The target is a Streptomyces phosphatase, or possibly one domain of it: MSDTVEPGPAARSQLSPERMDEVRDVLHRLLTAPAPADLPLHQLLVDARRALTDVLTERDALVAANAEAAEELAAWVGAL

The starting binder is a nanobody of 112 residues: EVQLVESGGGLVQAGGSLRLSCVASGITDDNHPLAWYRQPPGNERDWVATIIATHTFYADSVKGRFTVSRDNAKNTLYLQMNSLEPEDTATYYCWDVDNLIWGQGTLVTVSS

The site is largely helical, running from R24 to D60 of the target and including a loop residue, A35. It combines the nonpolar L27, L31, V46 and L56 with the charged R24, R49, R50 and D54. The nanobody meets it with all three CDR loops and with framework residue W47. Both chains are numbered sequentially, without an antibody numbering scheme. All structures and binding outcomes here are predictions from modeled interfaces, not measurements. Each design is compared with the parent sequence, the best one so far.

Relative to the starting sequence, F57A greatly weakens the predicted association. In CDR2, the phenyl ring of F57 lies against the target's R24, L27, H28 and L31. Alanine leaves only a methyl group, and the model finds no reliable placement for the binder. The ring appears to supply a broad nonpolar contact that holds the complex together.

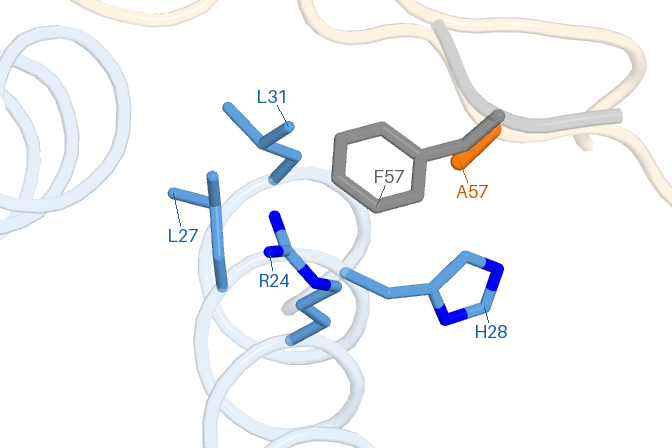
F57A beside target residues R24, L27, H28 and L31, with the old side chain gray, the new one orange and the target's residues blue. Each close-up shows one of several predicted models, with close polar atoms joined by dashes; a bond that most other predictions lack is treated as absent in the text.

I52V/L100I is probably neutral for binding, by prediction. Valine in CDR2 still meets the target's T53, and isoleucine in CDR3 still meets its A35 and H42. The binder's N31 gains a hydrogen bond to the backbone of target R50, while its V97 loses contact with target L31. These conservative changes seem to offer no net advantage, and the parent sequence stays.

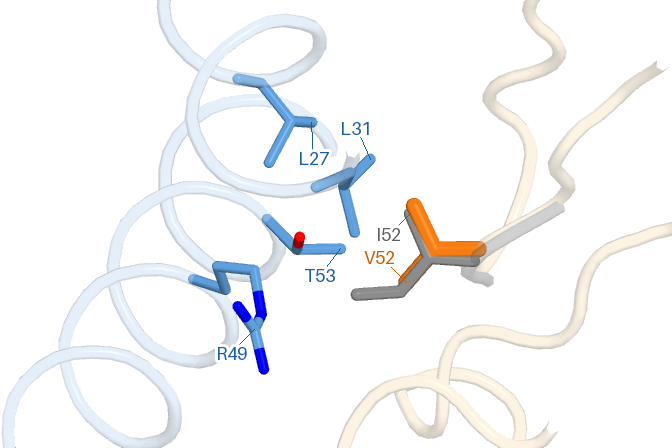
I52V among target residues L27, L31, R49 and T53.

Introducing D98W is expected to make binding much weaker. D98, in CDR3, forms a salt bridge with the target's R49, rests against V46 and makes a backbone hydrogen bond with H42. Tryptophan removes the charge and adds a large ring, and either could explain why no dependable complex emerges.

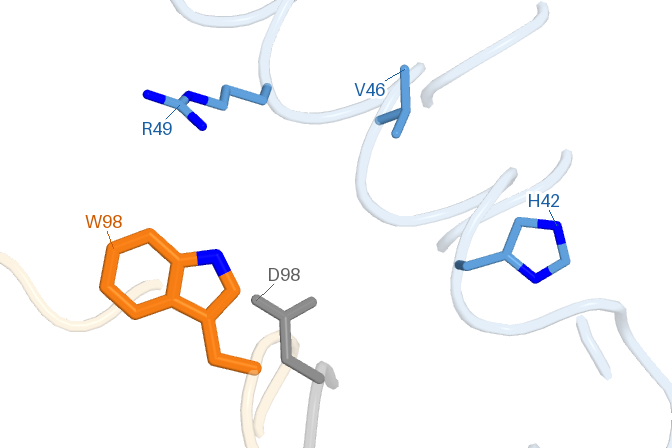
D98W with target residues H42, V46 and R49.

The T50F/H55D variant is predicted to lose a great deal of affinity. In the parent's CDR2, T50 touches target L31, while H55 lies against target L56 and hydrogen bonds to R24 and T57. The variant cannot be placed with confidence. Phenylalanine may crowd the interface, or aspartate may be too short to replace the histidine ring, but the two effects cannot be separated.

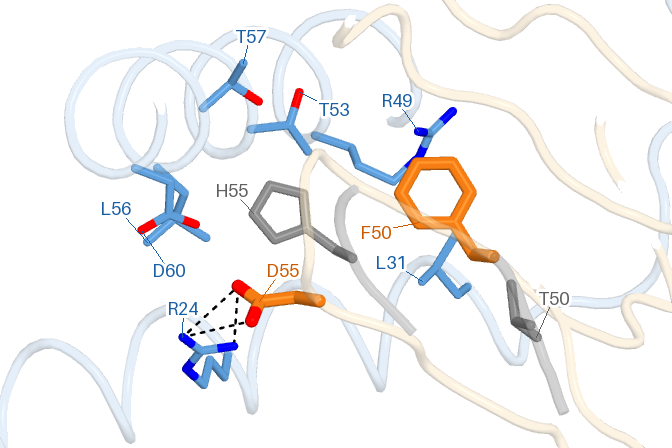
T50F/H55D near target residues R24, L31, L56 and T57.

Compared with the parent sequence, N31H/I52V strengthens the modeled association. In CDR1, N31 touches the target's R50 and hydrogen bonds to D54. Histidine keeps both interactions and also lies against T53 and D54, apparently combining a polar bond with a wider contact surface. V52 meets target T53 as isoleucine did. The new contacts point to H31, although neither change is tested alone. Both enter the parent sequence.

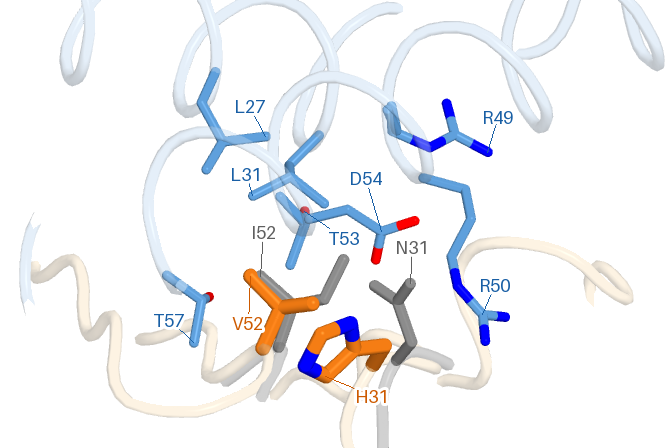
N31H/I52V with target residues R50, T53, D54 and T57.

H55W probably makes a worse binder, according to the model. Tryptophan lies against the target's R24 and L56, but the hydrogen bonds that histidine makes to R24 and T57 are gone. A larger ring evidently does not compensate for those polar contacts, and H55 is retained.

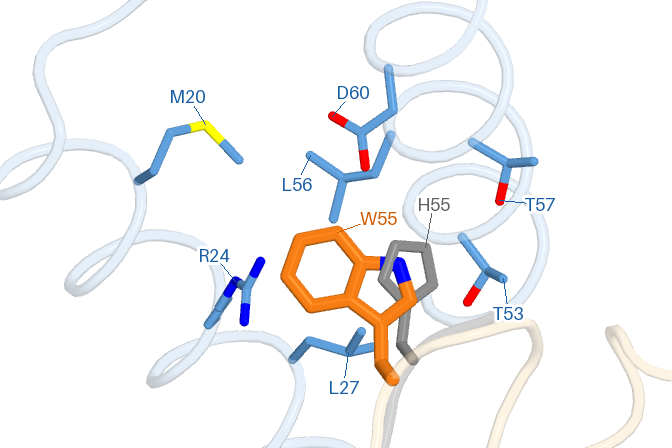
H55W among target residues R24, L27, L56 and T57.

With D29K/D98Y, binding is expected to be far weaker. The parent's D29, in CDR1, pairs with target R50, just as D98 pairs with target R49. Lysine reverses one charge and tyrosine removes the other, and no credible binding mode is found. Losing both partners for these adjacent arginines is a likely cause, though the share of each is unknown.

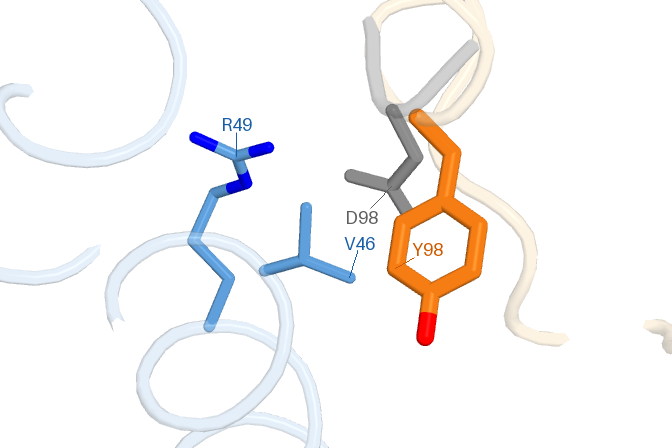
D98Y near target residues V46 and R49, with the variant laid onto the earlier design's pose.

The D29Q/D98E variant loses much of its predicted affinity. Q29 only grazes the target's R50. E98 remains against V46, but its salt bridge moves from R49 to R50 and the backbone bond to H42 disappears. The binder's H31 also loses its contacts with target T53 and D54. Keeping an acid at position 98 is not enough in this pair, perhaps because the longer side chain reaches a different arginine.

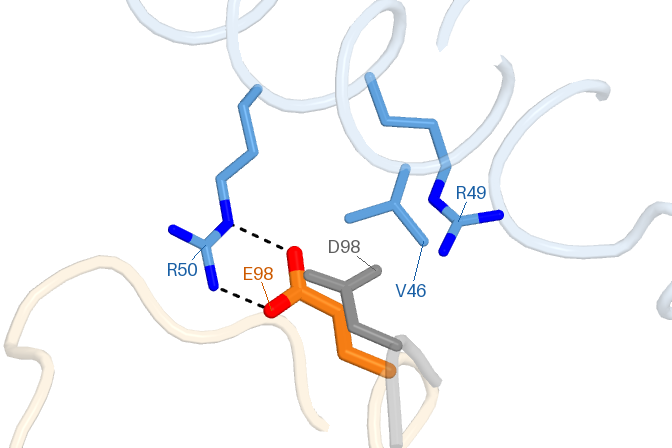
D98E with target residues V46, R49 and R50.

Against the parent sequence, L100T strengthens the computed association. Leucine rests on the target's A35 and H42, whereas the smaller, polar threonine only brushes them. The contacts do not explain the gain, though they suggest that a large nonpolar group is unnecessary here. T100 is carried forward. In this new parent, H31 also reaches target T57, while H55 and F57 no longer engage target R24.

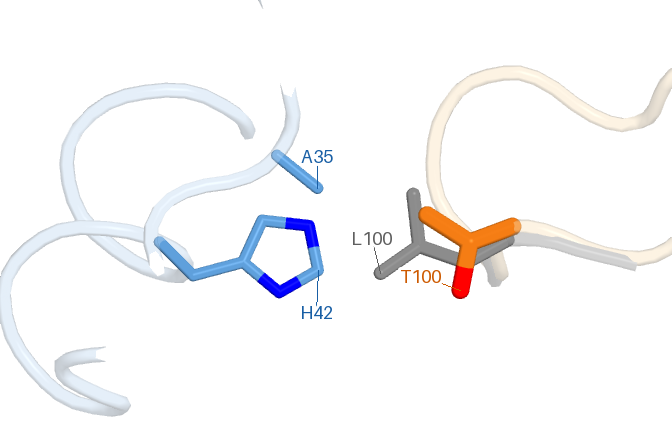
L100T beside target residues A35 and H42.

D29F/H31N is modeled as a much worse binder. Phenylalanine cannot form the salt bridge with target R50, and asparagine gives up histidine's contacts with R50, T53, D54 and T57. Neither new residue touches the target consistently, and D98 loses its backbone bond to target H42. Since N31 does make contact in the starting sequence, it may rely on D29 to hold CDR1 in place.

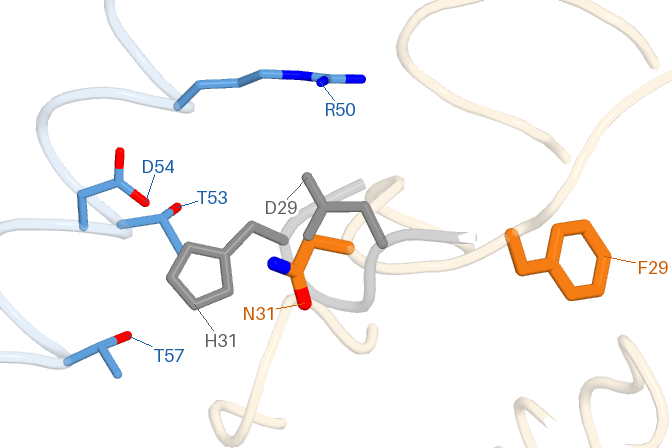
D29F/H31N near target residues R50, T53, D54 and T57.

Introducing D98I should, by prediction, make binding far weaker. Isoleucine might suit the target's nonpolar V46, but it cannot pair with R49, and the model settles on no trustworthy complex. As isoleucine is much smaller than tryptophan, ring bulk alone is unlikely to explain the losses at this position. Aspartate's short, charged side chain seems to matter.

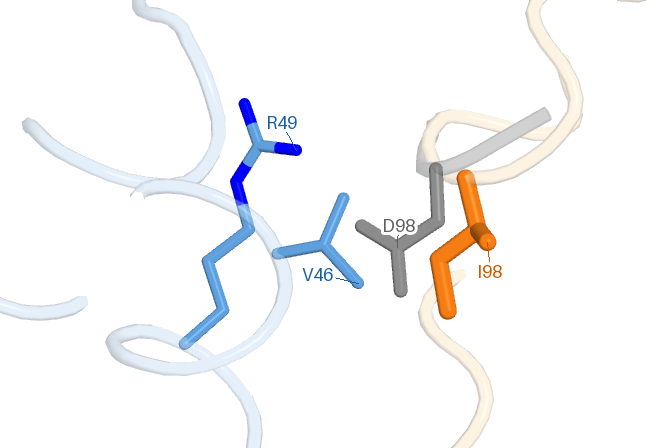
D98I near target residues V46 and R49, with the variant laid onto the earlier design's pose.

The F57L variant is expected to lose affinity. Leucine still meets the target's H28 and L31 but no longer reaches L27. Elsewhere in the binder, V52 picks up target L31, and V97 trades that residue for R49. Nonpolar character alone seems insufficient without the breadth of the phenyl ring, so F57 stays.

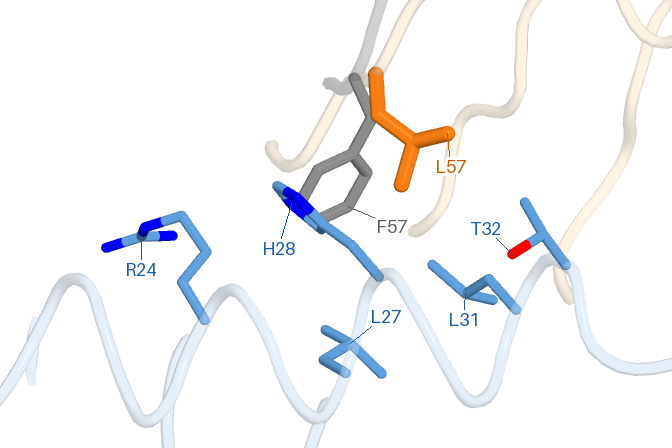
F57L with target residues L27, H28 and L31.

Relative to the parent sequence, T54I weakens the predicted association. This CDR2 position lies at the margin of the interface, where threonine skims the target's T57 and isoleucine skims D60 instead. Such faint contacts do not account for the result, although a nonpolar group beside an aspartate may be unfavorable.

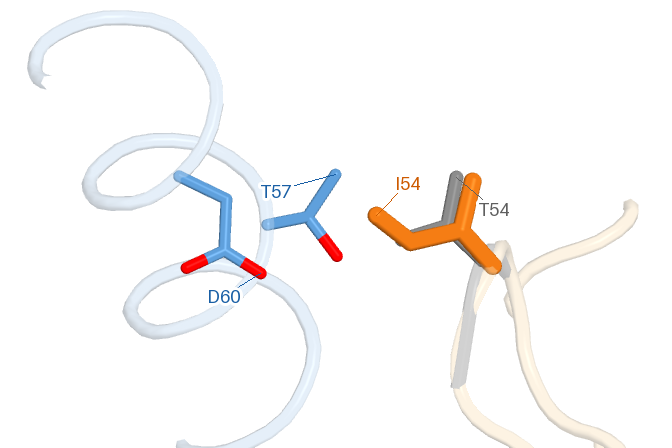
T54I beside target residues T57 and D60.

V97E is probably a worse binder, as modeled. Valine, in CDR3, touches the target's L31. Glutamate instead lies against A35, hydrogen bonds to its backbone, and makes a backbone hydrogen bond with H42, while the neighboring D98 loses its own bond to H42. The new polar contacts appear not to repay the loss of the existing ones, and valine is kept.

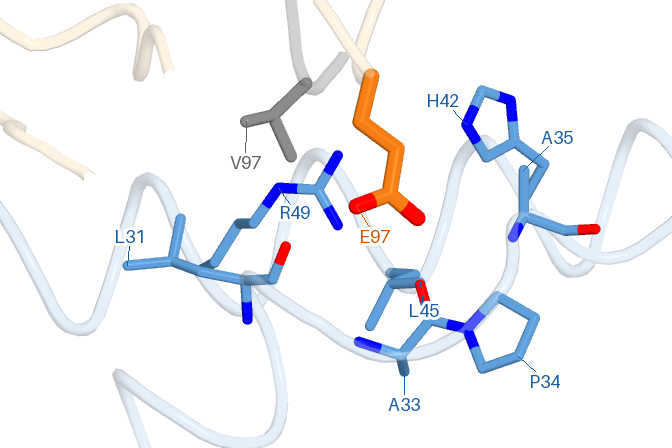
V97E among target residues L31, A35 and H42.

With D98M/T100Y, binding is predicted to be much weaker. Methionine removes the salt bridge to the target's R49, and tyrosine puts a large ring where threonine lightly meets A35 and H42. No reliable arrangement of the two proteins results. The outcome matches the other replacements of D98, so it says little about tyrosine itself.

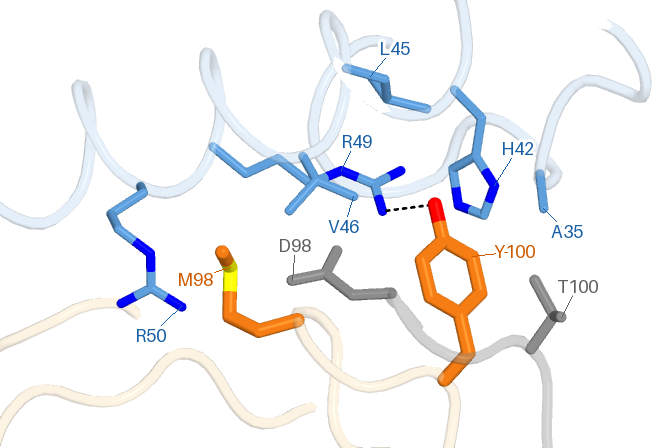
D98M/T100Y with target residues A35, H42, V46 and R49.

The F57N variant loses modeled affinity. Of the three target residues that phenylalanine covers, asparagine keeps only H28, leaving L27 and L31. A small amide seems a poor partner for two leucines. Together with the alanine and leucine designs, this suggests that the position needs a broad, nonpolar side chain.

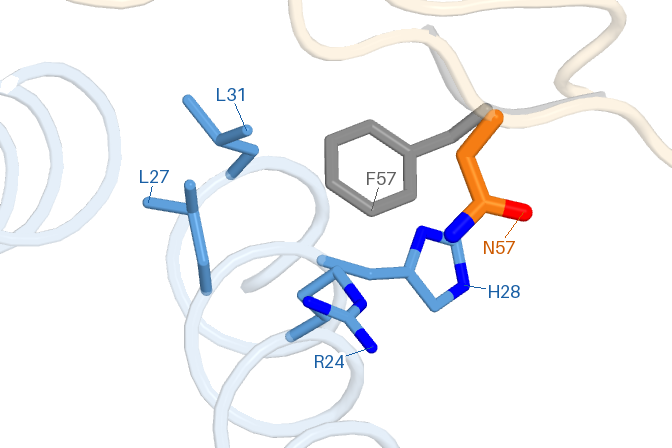
F57N beside target residues L27, H28 and L31.

Compared with the parent sequence, D29A/H55I greatly weakens the computed association. Alanine gives up the salt bridge with target R50 and makes no lasting contact. I55 lies against the target's L27, T53 and L56 but cannot hydrogen bond to T57. The binder's H31 also loses contact with target R50 and T53, along with its bond to D54. This again hints that D29 steadies CDR1, although I55 may share responsibility.

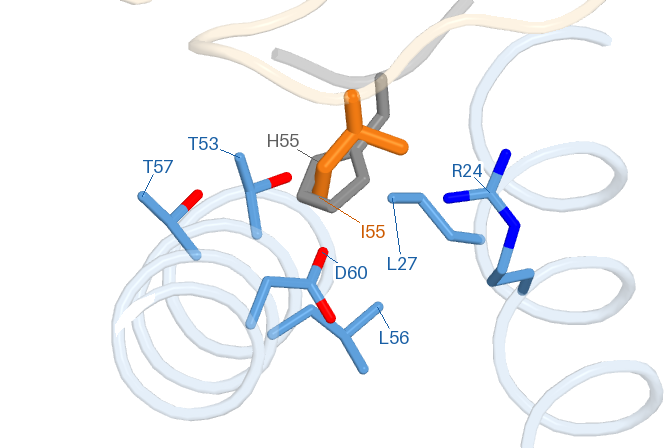
H55I among target residues L27, T53, L56 and T57.

T54I/H55Q is predicted to be a worse binder. I54 now rests against the target's D60. Q55 hydrogen bonds to R24 and D60, replacing histidine's contacts with L56 and T57, and the binder's T50 loses touch with target L31. Because T54I is unfavorable alone, glutamine's own effect is uncertain, but its new bonds do not rescue the pair.

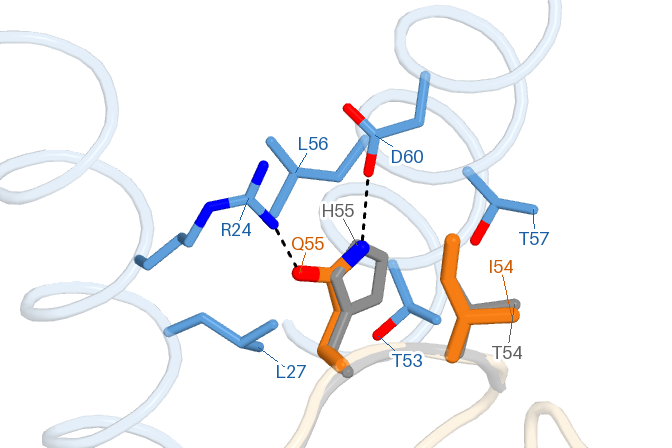
T54I/H55Q with target residues R24, L56, T57 and D60.

The best design overall carries N31H/I52V/L100T and is predicted to bind better than the starting nanobody, with moderate confidence in its modeled interface: EVQLVESGGGLVQAGGSLRLSCVASGITDDHHPLAWYRQPPGNERDWVATIVATHTFYADSVKGRFTVSRDNAKNTLYLQMNSLEPEDTATYYCWDVDNTIWGQGTLVTVSS

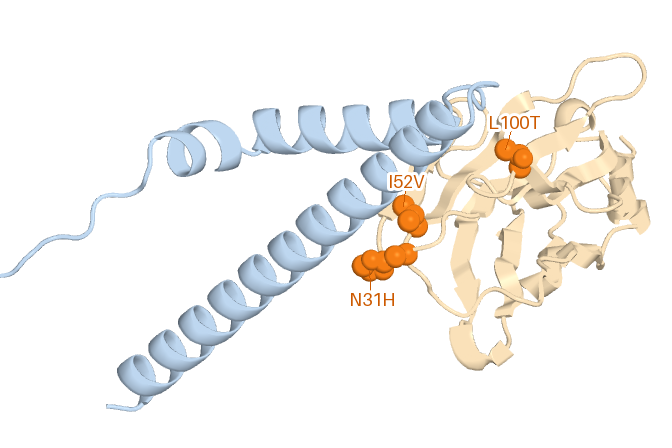
The whole final complex, with the target pale blue, the binder pale orange and the side chains that differ from the start shown as orange spheres.

The predictions favor a binder that pairs short acidic side chains with the target's adjacent arginines, D98 with R49 and D29 with R50. The evidence is firmest for D98, since D29 is only ever changed alongside another residue. They also favor a broad aromatic ring at binder position 57, covering the target's L27, H28 and L31. The binder's P33, T50 and V97 complete the contacts around target L31, and its W47 meets H28 and T32, though P33 and W47 are untested.

Along the target's helix from R50 to T57, the preferred designs use histidines that offer both surface contact and a hydrogen bond, H31 to target D54 and H55 to target T57. Valine suffices at binder position 52, and threonine is preferred at the marginal positions 54 and 100. The changes to avoid, on these predictions, are removing or lengthening the aspartates, shrinking F57, trading H55's polar contacts for bulk, and placing an acid at position 97. New contacts offer little when they displace those that already hold the binder to the site.